# Nanobody variants against a bacterial NIPSNAP domain protein

The target is a bacterial NIPSNAP domain-containing protein.

Target sequence: MIVEERIYRIRGGKMQEYLKLVREEGIAIQAPILGNLIGYFVTDIGPLSQVIHMWGYASLDDRAERRGKLAEDQRWQAFIPRLSVLIESSENRILLPTDFSPLR

The binder is a nanobody (VHH) of 119 residues.

Starting sequence: QVQLQESGGGLVQPGGSLRLSCAASGFTFSDYLMSWVRQAPGEGREWVSSINNRNGRTYYADSVKGRFTIARDNVKNTLYLLMDSLKSDDTAVYYCARPRRKDDPRLSWGQGTQVTVSS

Folding the sequences together gives this model.
């Protein structure tokens, strides 16, 4: 299993709007297509105004296939520009679980 | 490089109409869903409308449904926004927007065109 961590910095004052869009529309489209939501978090202490969401995949090929399906989903296409205007910057990274990780 | 150039903005009276255009270059226009986004003075950006590149399906913010029409011409690499029944609340800079690369959730946009609806 590989894990993708996605880190978005949300424009000042827009966190509740971001979370509302994801809660009410986005997650119901995204989660079934990507297949393995590990967690969706907001920062409490540290770099402010960030969301961190983590997804598991069997491989990079599995990730490419699933994210490709998401990008082509008509509901997602209509949704994502509405969310995107709230995002100031983003990072991602691909992680390998250690053998002592509960997720492996 | 990705270039998006909006035009067609101007000053118009309430109830008036405008047609915005966006000339696209530096990428394969027909491969991308395209959007209009606007920003009023002192406010954040607001999504207005999108049009799918494959099936031509259109999407509108509730605030503009029935008044605005998005269209695209994949031969001319041009995106349009026909705005009818304009209201003072429609005053904003209007941007043509494209998704960035797969791993970047943000949009790319041009320099914008000013629409001013005077009351």
């Amino acid at each position: 299993m590989i894990v993708e961590e996605r880190i978005y910095r949300i424009r000042g004052g827009k966190m509740q709007e971001y979370l509302k869009l994801v809660r009410e529309e986005g997650i119901a489209i995204q989660a079934p297509i990507l297949g393995n939501l590990i967690g969706y978090f907001v920062t409490d202490i540290g770099p402010l105004s960030q969301v961190i969401h983590m997804w598991g995949y069997a491989s990079l090929d599995d990730r490419a296939e699933r994210r490709g399906k998401l990008a082509e989903d008509q509901r997602w296409q209509a949704f994502i520009p509405r969310l995107s205007v709230l995002i100031e910057s983003s990072e991602n990274r691909i992680l390998l679980p250690t053998d002592f990780s509960p997720l492996r | 490089q990705v270039q998006l150039q909006e035009s067609g903005g101007g000053l118009v009276q309430p109830g008036g109409s405008l047609r915005l255009s966006c000339a696209a270059s530096g990428f394969t226009f027909s491969d991308y869903l395209m959007s209009w986004v606007r920003q009023a003075p002192g406010e954040g950006r607001e999504w207005v409308s999108s049009i799918n590149n494959r099936n031509g399906r259109t999407y509108y913010a509730d605030s503009v449904k029935g008044r605005f029409t998005i269209a695209r011409d994949n031969v001319k690499n041009t995106l349009y926004l026909l705005m009818d029944s304009l209201k003072s609340d429609d005053t904003a800079v209007y941007y043509c927007a494209r998704p960035r690369r797969k791993d970047d959730p943000r949009l790319s946009w041009g320099q914008g065109t000013q629409v001013t609806v005077s009351s």

The site on the target combines a helical surface, running from Arg63 to Val85, with the strand residues Arg6, Tyr8 and Glu88 to Ser90 and the loop residues Arg11 and Ile87. Numbering is sequential along each chain and follows no antibody scheme.

All structures and changes in binding described here are computed, not measured. Every edit is to the binder, and each mutant is built on and compared with the reference, the best design so far, beginning with the starting sequence.

## Arginine 106 to leucine

The predicted binding outlook for arginine 106 to leucine is neutral. In this CDR3 position either side chain rests against the target's Ile87 and Ser89, so those contacts do not seem to need a charge. Binder Asp104 gains a hydrogen bond to target Ser90, but the reference stays as it is.

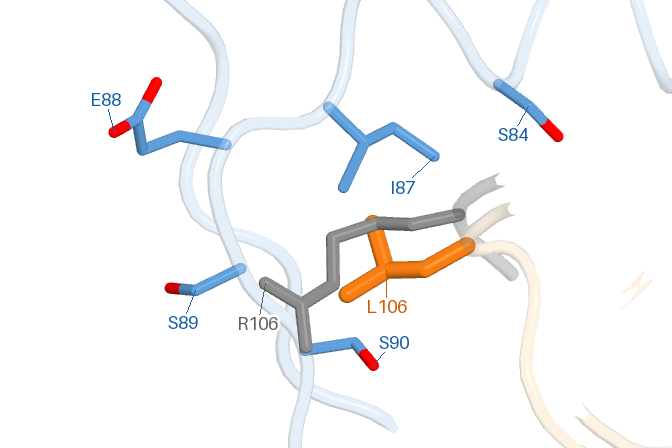
Arginine 106 to leucine near target Ile87 and Ser89, with the old side chain gray, the new one orange and target residues blue. These views use one predicted model apiece and draw its polar contacts as dashes; a bond that most other predictions lack is treated as absent in the text.

## Leucine 33 to isoleucine and leucine 107 to isoleucine

Changing leucines 33 and 107 to isoleucine makes the predicted hold on the target far looser. In the reference, Leu33 in CDR1 meets target Gln77, and Leu107 in CDR3 meets target Pro81 and Ser84. The mutant cannot be placed reliably. Branching nearer the backbone may spoil the fit, though neither edit can be blamed alone.

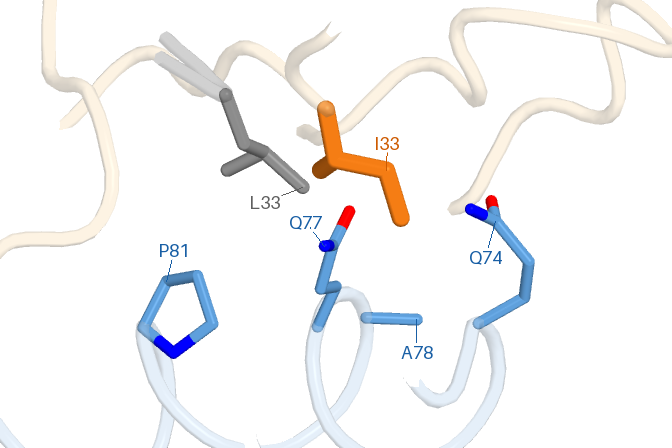
Leucine 33 to isoleucine, with target Gln74, Gln77, Ala78 and Pro81.

## Serine 35 to phenylalanine

Bearing serine 35 to phenylalanine, the binder is predicted to bind less strongly. This CDR1 serine only grazes target Pro81, whereas the ring presses against it. The added contact brings no benefit, perhaps because the ring crowds its surroundings.

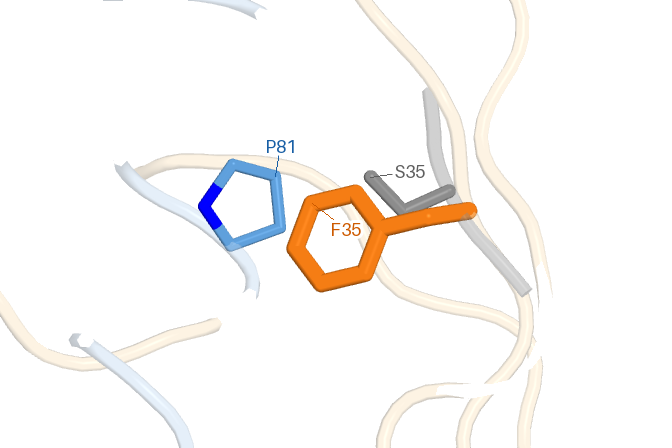
Serine 35 to phenylalanine, with target Pro81.

## Serine 50 to alanine and arginine 57 to methionine

In a word, the prediction for serine 50 to alanine with arginine 57 to methionine is worse. Both lie in CDR2. Position 50 gives up its faint contact with target Pro81, while Met57 brushes target Gln74 where arginine has no lasting partner. These small shifts do not explain the loss.

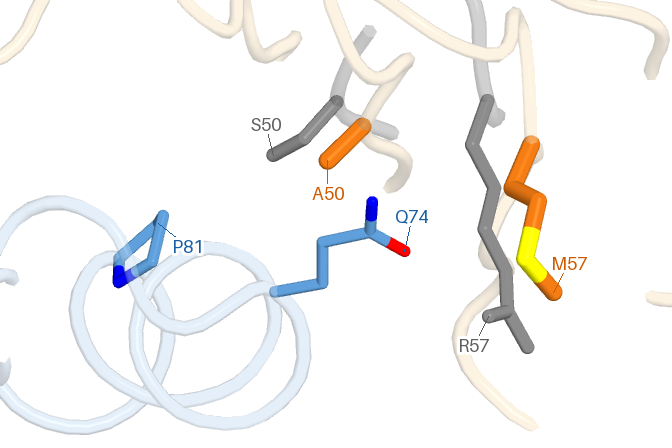
Serine 50 to alanine and arginine 57 to methionine, with target Gln74 and Pro81.

## Leucine 107 to phenylalanine

The computed binding outlook for leucine 107 to phenylalanine is negative. Both side chains lie against target Pro81 and Ser84. With the partners and hydrophobic character preserved, the likely difficulty is the size or flat shape of the ring.

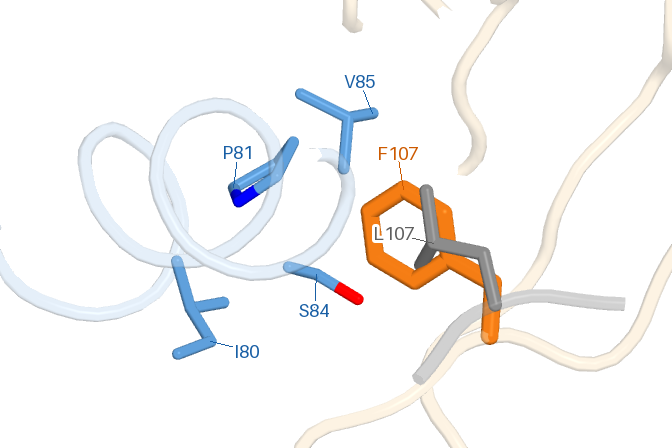
Leucine 107 to phenylalanine, with target Ile80, Pro81, Ser84 and Val85.

## Arginine 54 to asparagine and aspartate 103 to lysine

The edits are arginine 54 to asparagine and aspartate 103 to lysine, and the modelled hold is far looser. In the reference, Arg54 in CDR2 skims target Glu72, while Asp103 in CDR3 forms a salt bridge with target Arg63 despite lying near target Glu4. The mutant has no dependable bound arrangement. Reversing the charge opposite Arg63 is a plausible cause, but the edits are not tested separately.

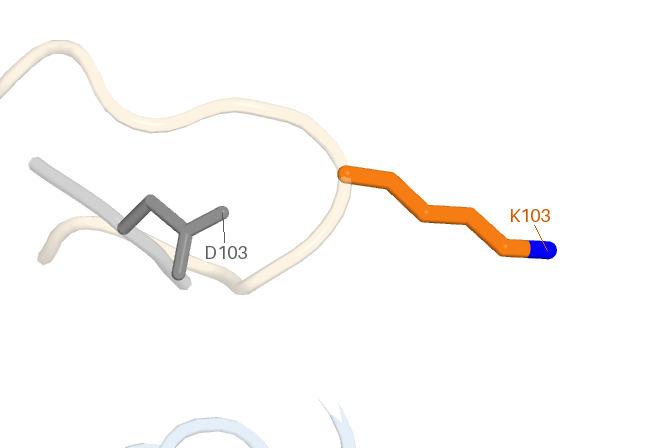
Aspartate 103 to lysine, with the old binder laid onto the new pose and no target residue near enough to draw.

## Leucine 33 to phenylalanine and leucine 107 to lysine

With leucine 33 to phenylalanine and leucine 107 to lysine, the binder is expected to bind far less strongly. The leucines contact target Gln77, Pro81 and Ser84, but the mutant's placement is too uncertain to assign contacts. Bulk at 33, a charge beside the target's proline, or both could be responsible.

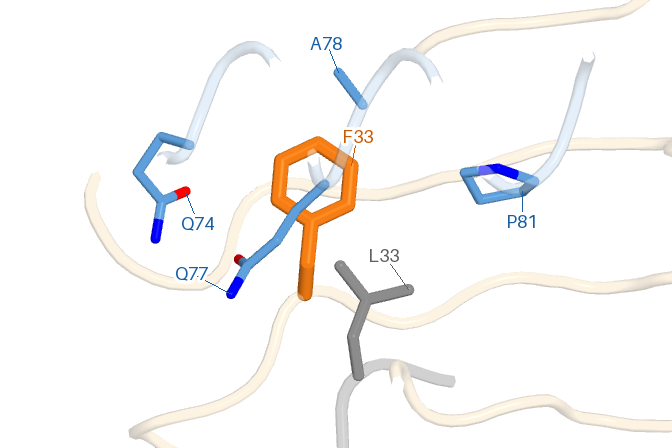
Leucine 33 to phenylalanine, with target Gln74, Gln77, Ala78 and Pro81.

## Arginine 57 to lysine

One word sums up the prediction for arginine 57 to lysine: neutral. Neither side chain keeps a steady contact with the target, and the positive charge is conserved. The starting design remains the reference.

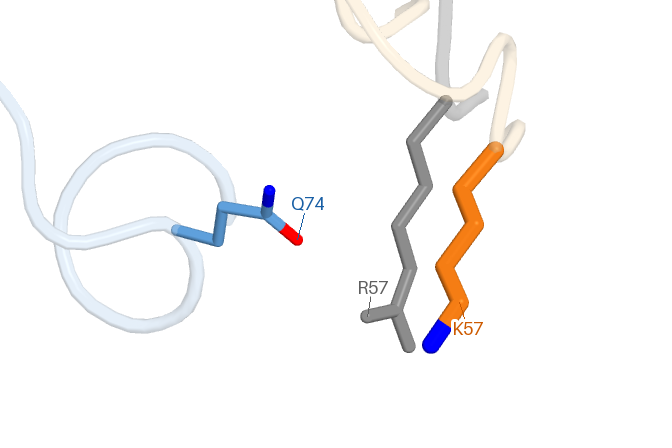
Arginine 57 to lysine, with target Gln74.

## Asparagine 52 to lysine and tyrosine 59 to phenylalanine

For asparagine 52 to lysine with tyrosine 59 to phenylalanine, both in CDR2, the predicted outlook is strongly negative. Asn52 hydrogen-bonds to target Gln77, whereas the longer lysine merely grazes target Gln74. Either ring at 59 covers target Ala78. The lost hydrogen bond is a suspect, though not isolated, and a new salt bridge from binder Asp103 to target Arg67 does not rescue the mutant.

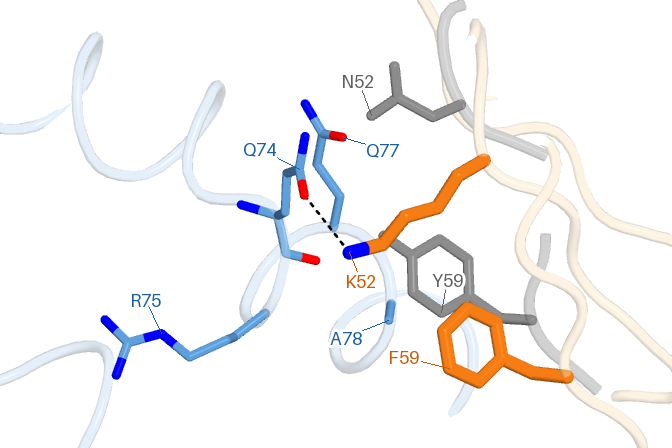
Asparagine 52 to lysine and tyrosine 59 to phenylalanine, with target Gln74, Arg75, Gln77 and Ala78.

## Aspartate 104 to threonine

Changing aspartate 104 to threonine leaves the predicted hold neither tighter nor looser. This CDR3 aspartate lightly touches target Ser90, and threonine is similarly marginal against target Arg6 and Ser90. The charge appears to matter little.

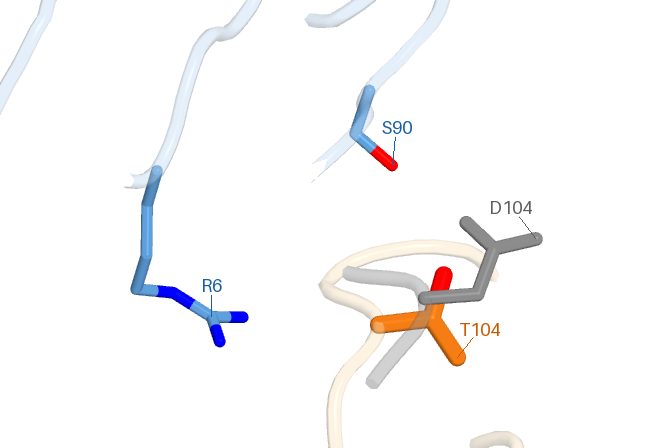
Aspartate 104 to threonine, with target Arg6 and Ser90.

## Arginine 57 to lysine and arginine 101 to glycine

Carrying arginine 57 to lysine and arginine 101 to glycine, the binder is predicted to bind more strongly. Unlike the arginine it replaces, Lys57 lies against target Gln74 and hydrogen-bonds to it. Position 101 in CDR3 has no stable target contact before or after, yet binder Lys102 gains a backbone hydrogen bond to target Arg6, and binder Asp104 bonds to target Ser90.

Since the lysine edit alone is neutral, the glycine seems to matter, by itself or in combination, perhaps by letting CDR3 settle differently. Both edits enter the reference.

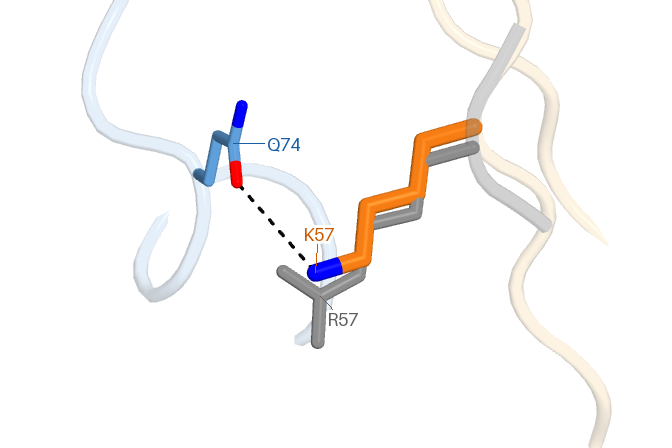
Arginine 57 to lysine, with target Gln74.

## Aspartate 104 to threonine, alongside Lys57 and Gly101

Summed up in a word, aspartate 104 to threonine is again predicted to be neutral. Either residue hydrogen-bonds to target Ser90. Bonds to target Gln74 and Arg6 pass from binder Lys57 and Lys102 to Asn55 and Asp103, respectively. Binder Trp47 gains contact with target Val85, while binder Asn52 loses its bond to target Gln77. The exchanges appear to balance, and the edit is not kept.

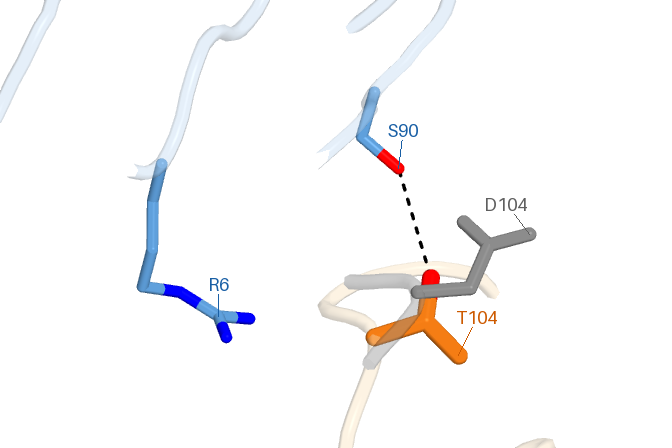
Aspartate 104 to threonine, with target Arg6 and Ser90.

## Arginine 106 to leucine, alongside Lys57 and Gly101

On this reference, the predicted outlook for arginine 106 to leucine is positive. Arginine contacts target Ile87 and Ser89 and bonds to the backbone of target Glu88, while leucine keeps only the hydrophobic contact with Ile87. Binder Asp103 gains a salt bridge to target Arg67, takes over from Lys102 in bonding to target Arg6, and escapes the like charge of target Glu4. Binder Asn55 replaces Lys57 in bonding to target Gln74.

The same edit is neutral in the starting design, so its benefit probably depends on how the edited loop sits. Leu106 joins the reference.

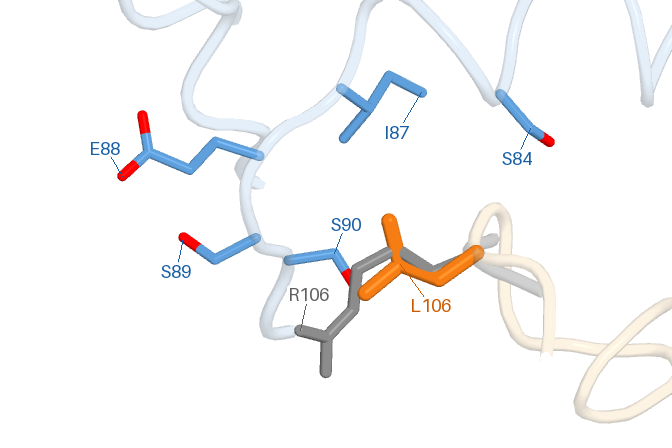
Arginine 106 to leucine, with target Ile87, Glu88 and Ser89.

## Serine 50 to isoleucine and asparagine 55 to glutamate

The edits are serine 50 to isoleucine and asparagine 55 to glutamate, and the computed hold is far looser. Where serine skims target Pro81, isoleucine presses on target Ala78, Pro81 and Arg82, and binder Trp47 loses its contact with that proline. Glu55 lacks the asparagine's hydrogen bond to target Gln74 and hardly reaches it. Either loss could outweigh a new backbone hydrogen bond between binder Leu107 and target Ser84.

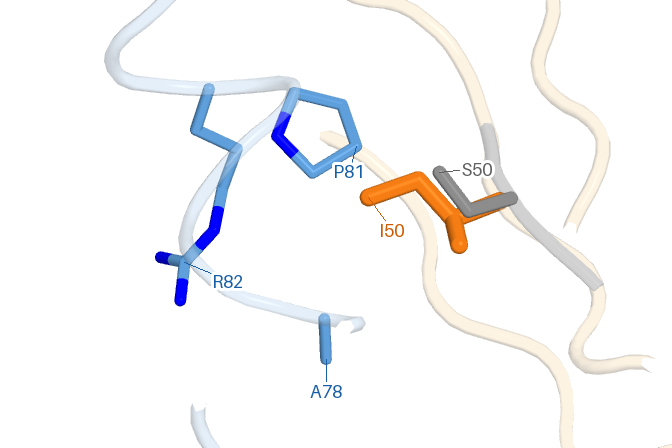
Serine 50 to isoleucine, with target Ala78, Pro81 and Arg82.

## Serine 35 to phenylalanine, alongside Lys57, Gly101 and Leu106

With serine 35 to phenylalanine, the binder is once more expected to bind less strongly. A glancing contact with target Pro81 again becomes a full one, and binder Leu106 now reaches target Ser89. A loss in both backgrounds suggests that the ring suits this position poorly.

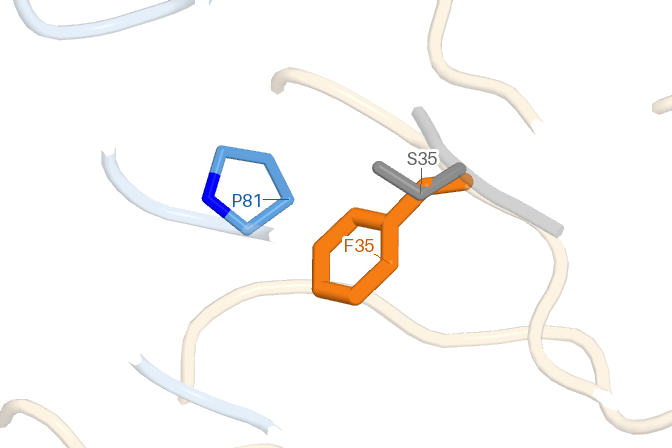
Serine 35 to phenylalanine, with target Pro81.

## Leucine 106 to tyrosine

Put briefly, the prediction for leucine 106 to tyrosine is far worse. Tyrosine leaves target Ile87 for Ser89 and hydrogen-bonds to target Ser90, including its backbone. Binder Asn55 loses its bond to target Gln74. The new polar contacts, which must compete with water, apparently fail to repay these losses.

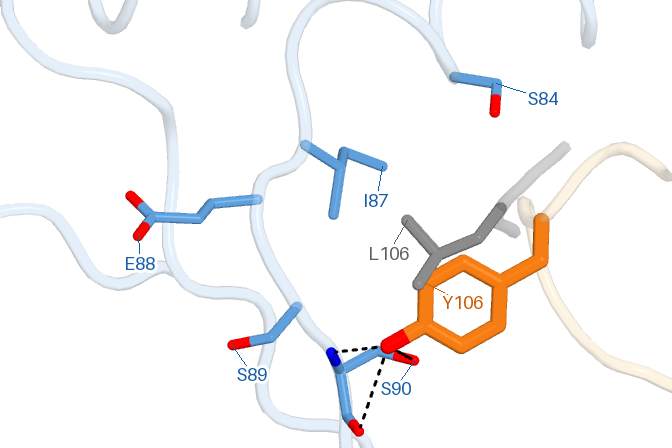
Leucine 106 to tyrosine, with target Ile87, Ser89 and Ser90.

## Serine 35 to leucine

The modelled binding outlook for serine 35 to leucine is strongly negative. Like serine, leucine scarcely meets target Pro81, while binder Asp103 and Leu106 add contact with target Arg67 and Ser89, respectively. These contacts do not explain the drop, though crowding within the binder would fit both leucine and phenylalanine.

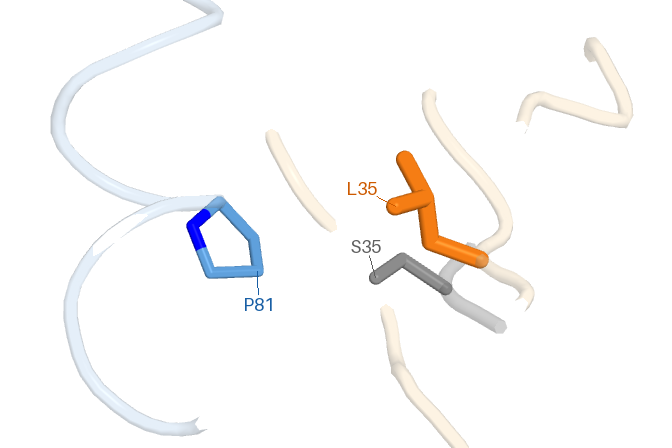
Serine 35 to leucine, with target Pro81.

## Leucine 33 to glycine

Changing leucine 33 to glycine makes the predicted hold far looser. Leucine rests on target Gln77, and glycine has no side chain to do so. This lone edit suggests that the leucine matters, through that contact or by steadying CDR1.

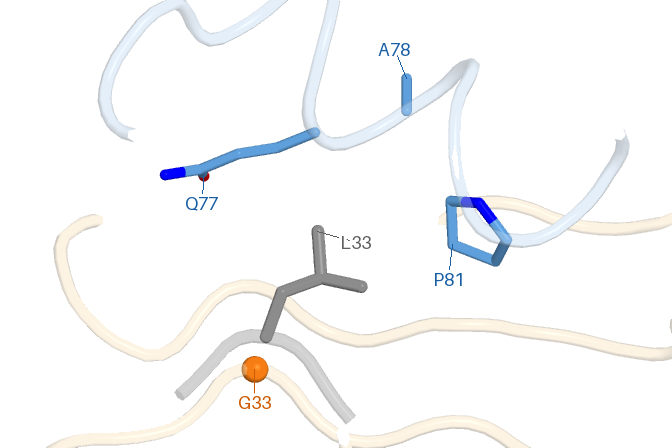
Leucine 33 to glycine, with target Gln77, Ala78 and Pro81.

## The resulting design and what the target wants

The best design carries arginine 57 to lysine, arginine 101 to glycine and arginine 106 to leucine. It is predicted to bind far better than the start, and its interface is modelled with confidence.

Final sequence: QVQLQESGGGLVQPGGSLRLSCAASGFTFSDYLMSWVRQAPGEGREWVSSINNRNGKTYYADSVKGRFTIARDNVKNTLYLLMDSLKSDDTAVYYCARPRGKDDPLLSWGQGTQVTVSS

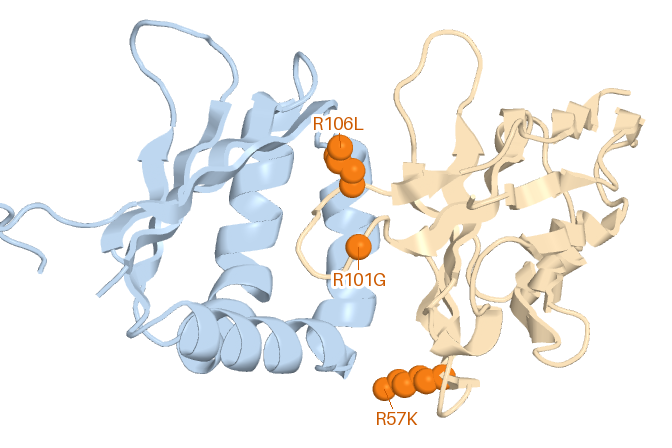
The whole final complex, with the target pale blue, the binder pale orange and side chains that differ from the start as orange spheres.

Along the target's helical surface, the predictions favor leucine at binder position 33 against Gln77 and at 107 against Pro81 and Ser84. Binder Tyr59 covers target Ala78, and the framework residues Val37, Arg45 and Trp47, never edited, extend the contact over target Pro81, Arg82 and Val85. Asparagines at 52 and 55 supply hydrogen bonds to target Gln77 and Gln74. Charges are paired as well, with binder Asp103 facing target Arg63 and Arg67, and binder Arg54 facing target Glu72, although these polar positions are tested only in double mutants.

In CDR3, the predictions favor leucine at 106 against target Ile87 when Gly101 and the CDR2 residue Lys57 are present, and they accept aspartate or threonine at 104. They favor keeping serine at 35 and, less certainly, at 50. They disfavor bulky side chains at 35, glycine at 33, tyrosine at 106, phenylalanine at 107 and probably a positive charge at 103.